Scientist: What surface does this antibody Fv cover on its target, a eukaryotic peptidyl-prolyl cis-trans isomerase?
The target sequence is MFGPTATASHVLVKDRARAEALKAEIEADVAGGAPLRAKFARVAEQHSTCPSAKKGGELGAFKPGQMVKEFDAVVFSGEIGAVLGPVDTQFGSHLILVTDREEAKK
The starting design is VH: EVQLLESGGGLVQPGGSLRLSCAASGFSVGTSSMSWVRQAPGKGLEWVSAIFYGFPPPYYADSVKGRFTISRDNSKNTLYLQMNSLRDEDTAVYYCAKLIVKNGHKWFPDWGQGTLVTVSS VL: DIQMTQSPSSLSASVGDRVTITCQASQDIDDNLNWYQQRPGKAPKLLIFEATKLHTGVPSRFSGSGSGTDFTFTISSLQPEDIATYYCQQGYTMSFTFGQGTKLEIK

Backbone model:
């Protein structure tokens, strides 16, 4: 049985207001020419409260159901290569960058 | 009533291995965040590792990363800590603790009584 | 990692005294600061979470205050059973750190 998989990075911060401010910063810099993945990684390293901050926010690959529902829903439906969120969970507010998604095998 | 009972501590030589267990009652390990915290003799508390419910993978302190593995068996309601490549500085009382995560806040409301690991040549 | 520095490292006080212990974080952690009591030979016990909230069953003589980087733990009137080592702990990141502890003794 083979299900879909997704690869994502995130920035986890205390609350939605902080997440929204960081999203605006990333989008402004990207509009000004900054590479999205590099800028997202720097913001994660500087601000994220998750240990993945040390790896630029990288969470690796995972399947549906491995993360909390709110996070999972965004990762498996969101646009690849866009700054998604903020998504609120029991851990705080997340910005999410989906870098790859594999469809279920038919 | 929440109860946590650690076991598996003992004397081991440097480079050796040991597996700690934490039997839980009064709540489900499988739907909870859980942690190990240690305390070297005469020293302060040091966080070792945690499992966060709904957010794999497990996390580790830098001092133990690559040597220790936290895991659980939901059918036995038990948390484990596999300790490999043990060093003298790993000598400590190891506490199992329930970890609460709520609105971004995180704290340890329930602790076991600890199990002593002594790493000595 | 976020370093947590407690002051003082040890303290002697008389029964009935007001006792104050401080904890400083190496970066802004908002109100993500918890306090624990550890009596000799015993497991730690949670006293205060979210900087100011008393855990269930904790006597009201214990209190906490602060936010950002500077936090204070207070015992309003020291009792003999309060002899212990006290630890702060940041819960801001998922890689927790504790202060080094403050040992409280009776004069």
């Amino acid at each position: 049985m083979f299900g879909p998989t997704a690869t994502a990075s995130h920035v986890l911060v205390k609350d939605r207001a902080r997440a929204e401010a960081l999203k605006a910063e990333i989008e402004a810099d990207v509009a000004g020419g900054a590479p999205l993945r590099a800028k997202f990684a720097r913001v994660a390293e500087q601000h994220s409260t998750c240990p993945s901050a040390k790896k630029g926010g990288e969470l690796g690959a995972f399947k549906p159901g491995q993360m909390v529902k709110e996070f999972d829903a965004v990762v498996f439906s969101g646009e690849i290569g866009a700054v998604l969120g903020p998504v609120d969970t029991q851990f705080g507010s997340h910005l999410i960058l989906v870098t790859d998604r594999e469809e279920a095998k038919k | 009533e929440v109860q946590l009972l650690e076991s598996g501590g003992g004397l081991v030589q440097p480079g050796g291995s040991l597996r700690l267990s934490c039997a839980a009652s009064g709540f489900s390990v499988g739907t909870s965040s859980m942690s190990w915290v240690r305390q070297a003799p005469g020293k302060g508390l040091e966080w070792v590792s945690a499992i966060f419910y709904g957010f794999p993978p497990p996390y580790y302190a830098d001092s133990v990363k690559g040597r220790f593995t936290i895991s659980r068996d939901n059918s036995k309601n038990t948390l484990y800590l596999q300790m490999n490549s043990l060093r003298d500085e790993d000598t400590a009382v190891y506490y199992c603790a329930k970890l609460i995560v709520k609105n971004g806040h995180k704290w340890f409301p329930d602790w076991g009584q600890g199990t002593l690991v002594t790493v000595s040549s | 990692d976020i370093q947590m520095t407690q002051s003082p490292s040890s303290l002697s006080a008389s029964v009935g005294d007001r006792v104050t212990i401080t904890c400083q974080a190496s970066q802004d952690i908002d109100d993500n600061l918890n306090w624990y009591q550890q009596r000799p030979g015993k497991a730690p016990k949670l006293l205060i979470f979210e900087a100011t909230k008393l855990h269930t069953g904790v006597p009201s003589r214990f209190s906490g205050s602060g936010s950002g980087t500077d936090f204070t733990f207070t015992i309003s009137s020291l009792q003999p059973e309060d002899i212990a080592t006290y630890y702060c702990q940041q819960g801001y990141t998922m890689s927790f750190t504790f202060g080094q502890g403050t040992k409280l003794e009776i004069k």

Colleague: It covers strand residues such as H10, L59 and H94, loops carrying K14, T49, M67, Q90 and F91, and helical P51 and K54. Binder residues are marked HC or LC, for heavy or light chain, and numbered sequentially; unmarked residues are the target's. Every structure and binding outcome here is computed, not measured.

Scientist: Is binding preserved in the HC H105→W variant?

Colleague: Yes, essentially preserved, by prediction. This CDR-H3 histidine hydrogen-bonds to K14, while tryptophan makes no lasting contact, so that bond seems dispensable. The starting sequence remains the working design.

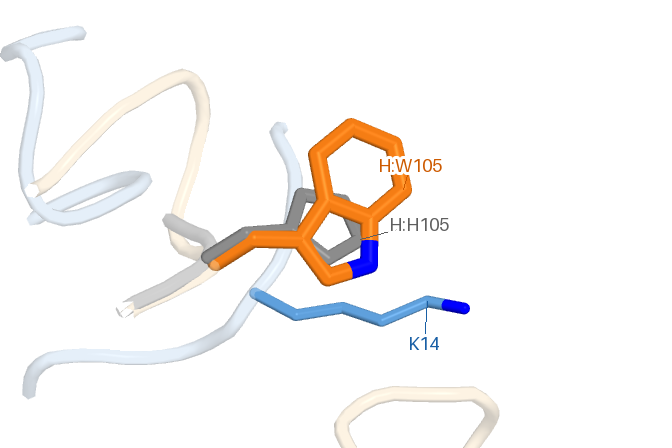
HC H105→W beside target K14, with the old side chain gray, the new one orange and target residues blue. Dashes in these pictures mark polar contacts in a single prediction; a bond that most other predictions lack is treated as absent in the text.

Scientist: Tell me what HC F55→M does to affinity.

Colleague: It leaves predicted affinity about unchanged. In CDR-H2, phenylalanine nestles among H10, L59, M67, F71, F91 and H94. Methionine retains only H10, F91 and H94, but a flexible hydrophobic chain apparently suffices. Phenylalanine stays.

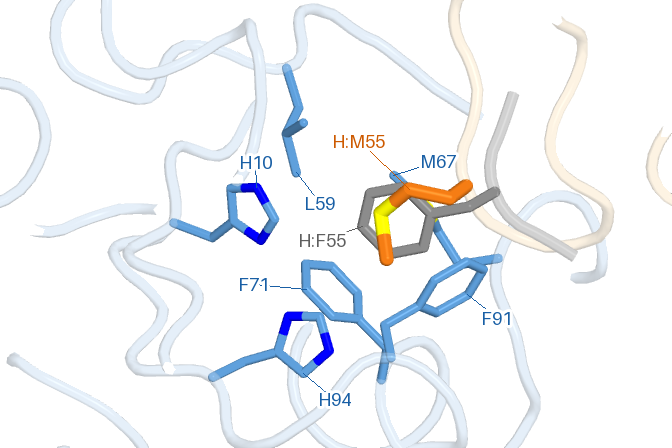
HC F55→M among target H10, L59, M67, F71, F91 and H94.

Scientist: Is HC K106→N a gain, a loss or neutral?

Colleague: A predicted gain, so it enters the working design. The CDR-H3 lysine has no steady contact, and asparagine only grazes K14. However, the backbones of HC G104 and LC Y92 now hydrogen-bond to K14, and LC Y92 also lies against it, while HC F55 loses F71. Removing a positive charge nearby may help the target's lysine settle in.

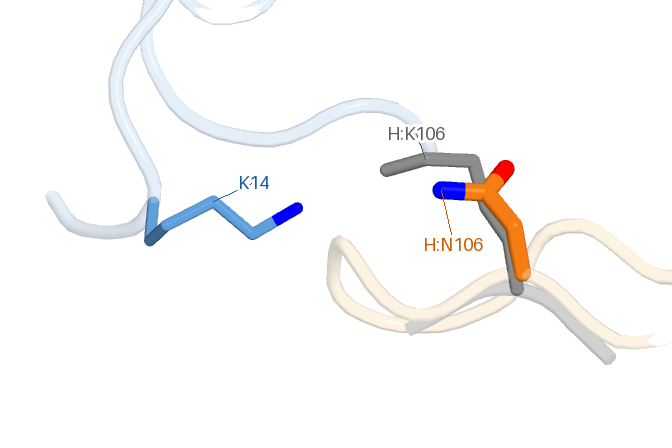
HC K106→N near target K14.

Scientist: Would HC Y59→L bind better or worse than the working design?

Colleague: Far worse, the prediction says, so tyrosine stays. Its ring, in CDR-H2, rests on C50 and P51. With leucine no reliable pose emerges, so I can only infer that the flat aromatic face matters.

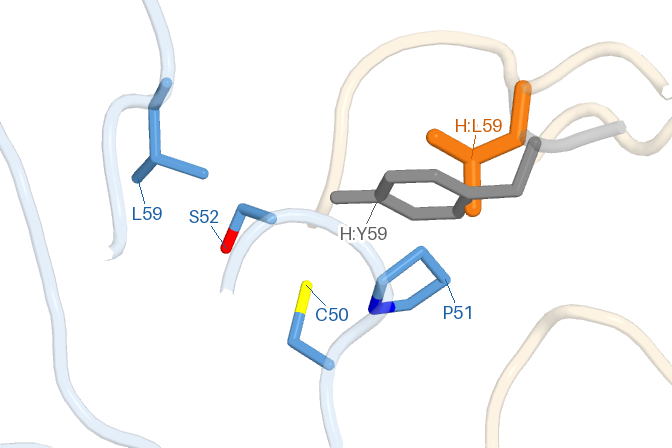
HC Y59→L with target C50, P51, S52 and L59.

Scientist: Is HC V101→I worth pursuing?

Colleague: No, it's predicted to bind worse. Either side chain contacts Q90 and F91 from CDR-H3, but with isoleucine, HC P56 loses Q66. The extra carbon may disturb a snug fit.

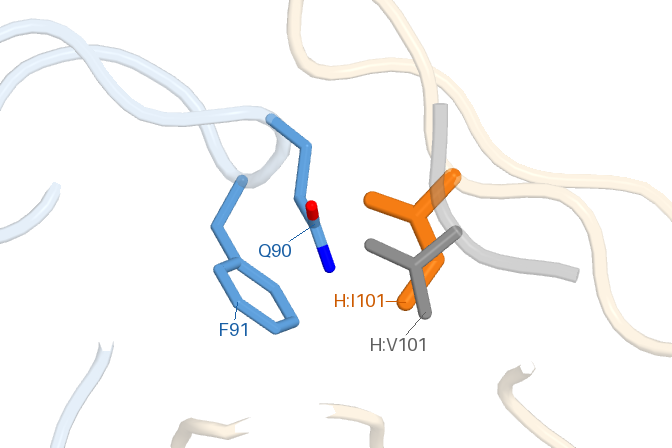
HC V101→I against target Q90 and F91.

Scientist: Does binding hold up with HC G54→F?

Colleague: No, modelled binding is reduced. The backbone hydrogen bond from CDR-H2 to V68 survives, the ring adds contact with M67 and V68, and HC F55 gains C50. Those contacts don't explain the loss; perhaps the loop needs glycine's conformational freedom.

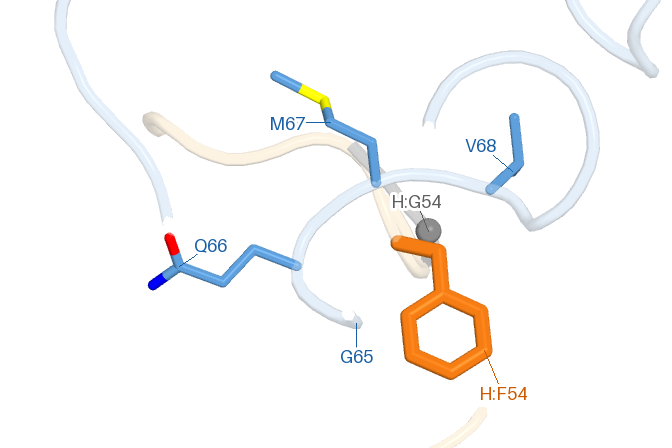
HC G54→F beside target G65, Q66, M67 and V68.

Scientist: What does HC P56→E do to affinity?

Colleague: Predicted affinity hardly moves, and proline stays. This CDR-H2 proline leans on Q66 and M67. Glutamate gives up M67 but hydrogen-bonds to Q66 while still lying against it, apparently an even trade.

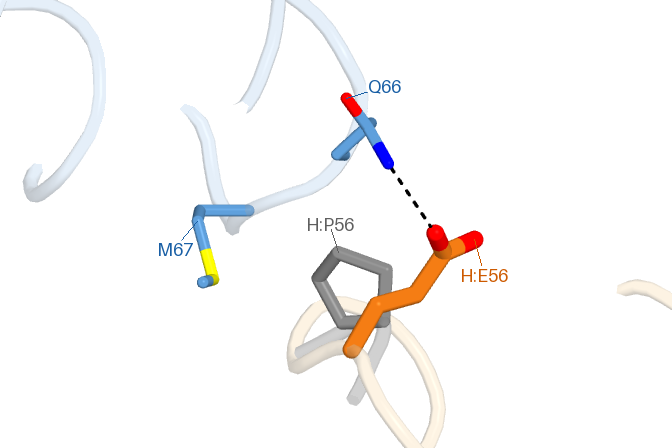
HC P56→E with target Q66 and M67.

Scientist: How would you label LC S95→L?

Colleague: As a computed gain, and it joins the working design. Serine in CDR-L3 scarcely reaches P51, whereas leucine sits against it, and HC F55 picks up C50. A larger nonpolar side chain plausibly suits proline's hydrocarbon ring.

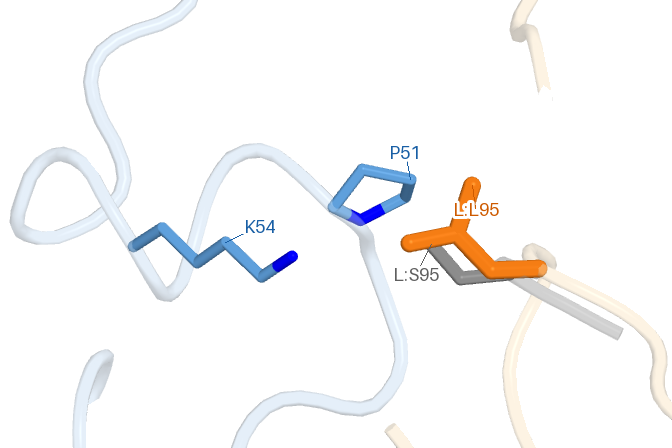
LC S95→L near target P51 and K54.

Scientist: Would LC T93→S bind better or worse?

Colleague: Far worse, as modelled, so threonine stays. It presses on T49 from CDR-L3, and serine just brushes that residue. Both have a hydroxyl, which points to the missing methyl, for packing or for shaping the loop.

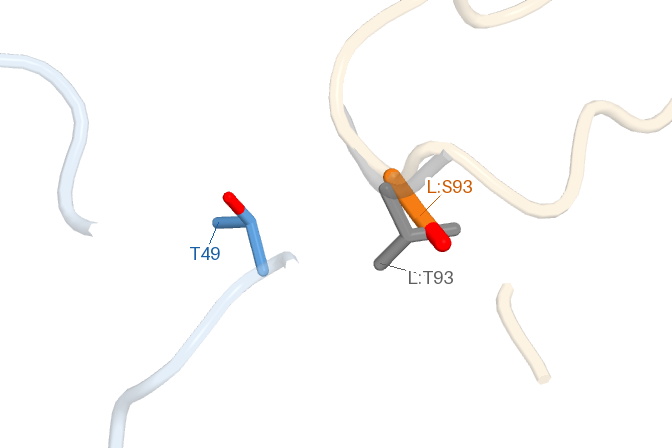
LC T93→S beside target T49.

Scientist: Is LC N32→D worth taking forward?

Colleague: Not for binding, which is predicted to be about the same. In the working design this CDR-L1 asparagine only skims K14. Aspartate forms a salt bridge with it, but the cost of shedding water may cancel the benefit.

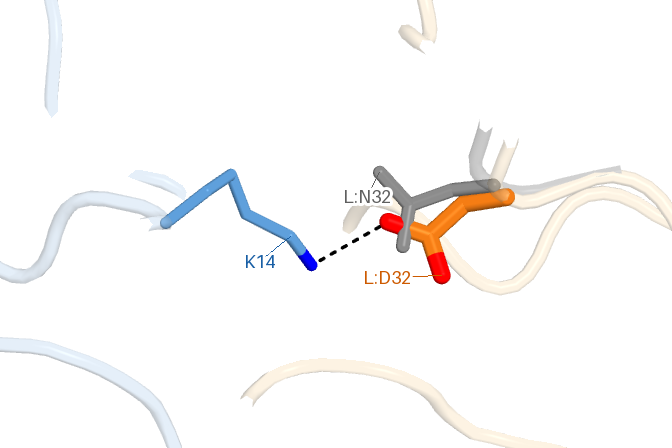
LC N32→D beside target K14.

Scientist: Is binding preserved with LC D30→Y?

Colleague: No, it's predicted to fall, so aspartate stays. That CDR-L1 residue lies against K14 and forms salt bridges with K14 and R18. Tyrosine still touches K14 but loses the charge pairing, which this basic patch seems to favor.

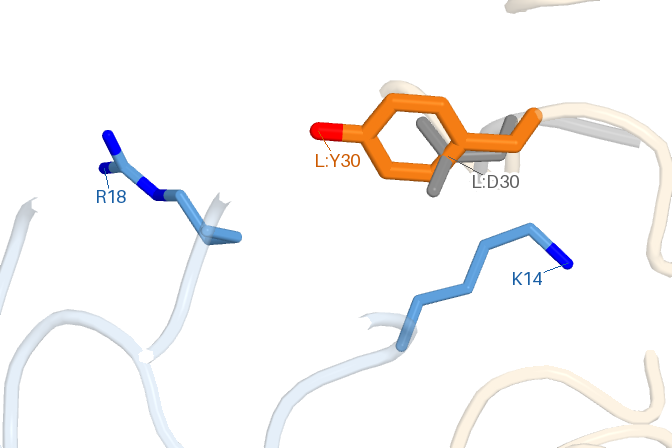
LC D30→Y with target K14 and R18.

Scientist: Tell me how LC L95→F affects affinity.

Colleague: It lowers predicted affinity, so leucine stays. Phenylalanine also rests on P51, and HC F55 gains H94, so contacts alone don't account for it. The rigid ring may be too bulky where leucine fits.

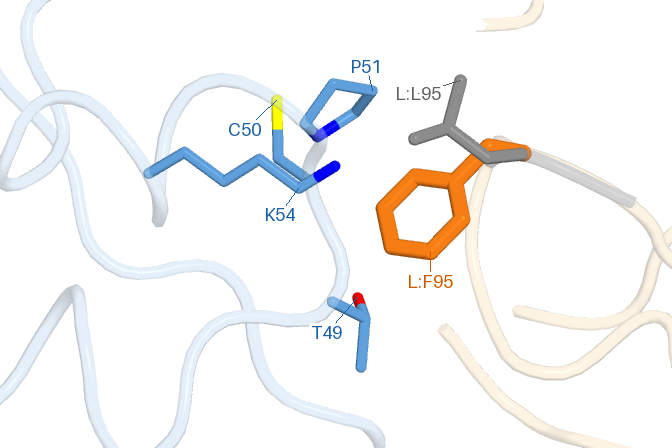
LC L95→F with target T49, C50, P51 and K54.

Scientist: Gain, loss or neutral for HC F55→G?

Colleague: A large predicted loss, and it's set aside. Phenylalanine currently contacts H10, C50, L59, M67 and F91. Glycine makes only glancing contact with Q66, M67 and F91, and HC P56 loses Q66. Since methionine is tolerated, the likely problem is leaving the pocket empty.

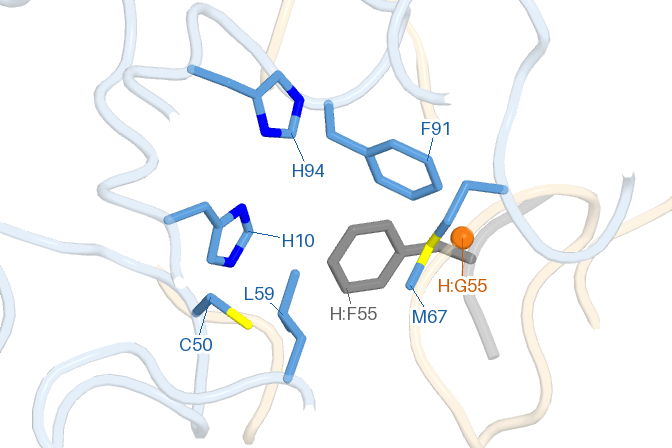
HC F55→G among target H10, C50, L59, M67, F91 and H94.

Scientist: Would HC Y59→V do better or worse than the working design?

Colleague: Far worse, by prediction. Tyrosine covers P51, while valine, like leucine, yields no dependable pose. Being hydrophobic is apparently not enough here, and tyrosine stays.

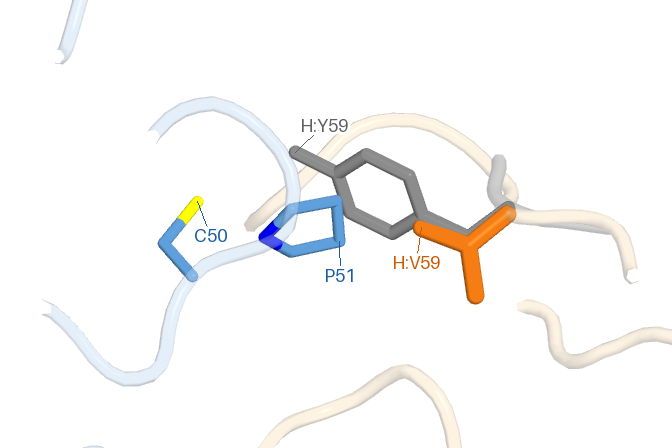
HC Y59→V near target C50 and P51.

Scientist: Is the HC G104→A variant worth pursuing?

Colleague: Yes, it's predicted to bind better and becomes the working design. Alanine keeps this CDR-H3 position's backbone hydrogen bond with Q90, lies against K14 and restores a backbone bond to it, although HC N103 loses its own to Q90. The methyl may steady the loop while meeting lysine's hydrocarbon stem.

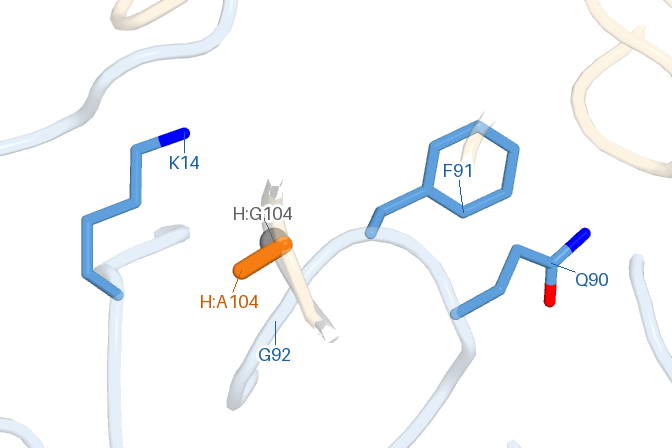
HC G104→A with target K14, Q90, F91 and G92.

Scientist: With that alanine in place, is binding preserved by HC Y59→V?

Colleague: No, predicted binding drops sharply, so tyrosine stays. This time valine does touch P51, as tyrosine does. HC F55 gains F71 and H94, HC P56 trades Q66 for C50, and LC Y92 loses its backbone bond to K14. Such scattered changes suggest the binder shifts without the ring's support.

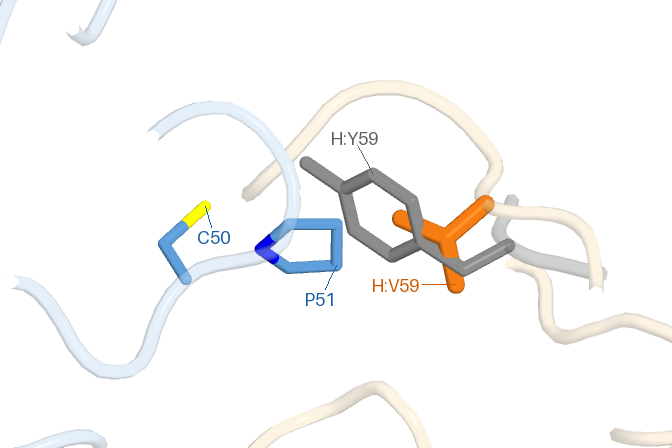
HC Y59→V in the HC A104 background, near target C50 and P51.

Scientist: And what does HC F55→L do to affinity?

Colleague: It leaves computed affinity about the same, so the replacement isn't kept. Leucine holds H10 and F91 but loses C50, L59 and M67, while HC Y59 gains C50. As with methionine, partly filling the pocket seems enough.

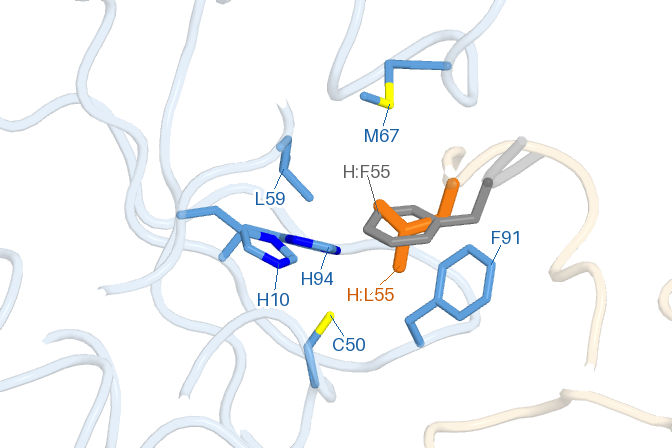
HC F55→L among target H10, C50, L59, M67, F91 and H94.

Scientist: Which design comes out best overall?

Colleague: The one carrying HC K106→N, HC G104→A and LC S95→L. It's predicted to bind far better than the start, with a confidently modelled interface.
Its sequence is VH: EVQLLESGGGLVQPGGSLRLSCAASGFSVGTSSMSWVRQAPGKGLEWVSAIFYGFPPPYYADSVKGRFTISRDNSKNTLYLQMNSLRDEDTAVYYCAKLIVKNAHNWFPDWGQGTLVTVSS VL: DIQMTQSPSSLSASVGDRVTITCQASQDIDDNLNWYQQRPGKAPKLLIFEATKLHTGVPSRFSGSGSGTDFTFTISSLQPEDIATYYCQQGYTMLFTFGQGTKLEIK

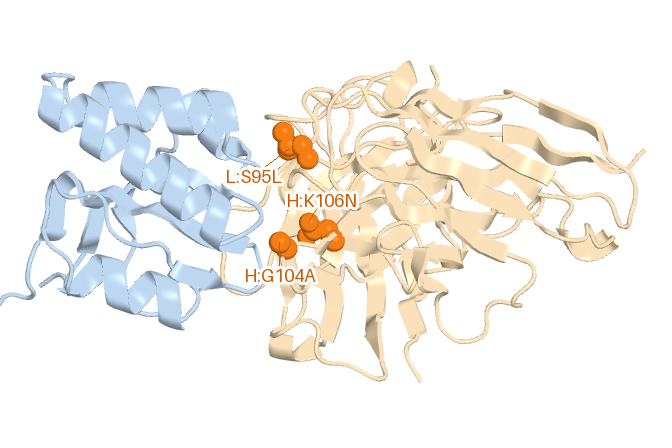
The whole final complex, with the target pale blue, the binder pale orange and side chains that differ from the start as orange spheres.

Scientist: So what does this target want from a binder?

Colleague: The predictions favor a sizable hydrophobic side chain at HC 55, in the pocket by H10 and F91; phenylalanine, methionine and leucine all serve. Over T49 to P51 they favor tyrosine at HC 59, threonine at LC 93 and leucine at LC 95. LC M94 also bonds to the T49 backbone, and HC D62 pairs with K54, though neither is varied here.

Around K14 and R18, they favor aspartate at LC 30, alanine at HC 104 and asparagine over lysine at HC 106, with backbone groups bonding to K14. Glycine at HC 54, beside V68, and valine at HC 101, against Q90 and F91, are preferred to the larger residues tried.

They argue against emptying the pocket, swapping HC Y59 for leucine or valine, trimming LC T93, replacing the LC D30 charge with tyrosine, or putting phenylalanine at LC 95. An added hydrogen bond or salt bridge, as at HC 56 or LC 32, need not improve predicted binding.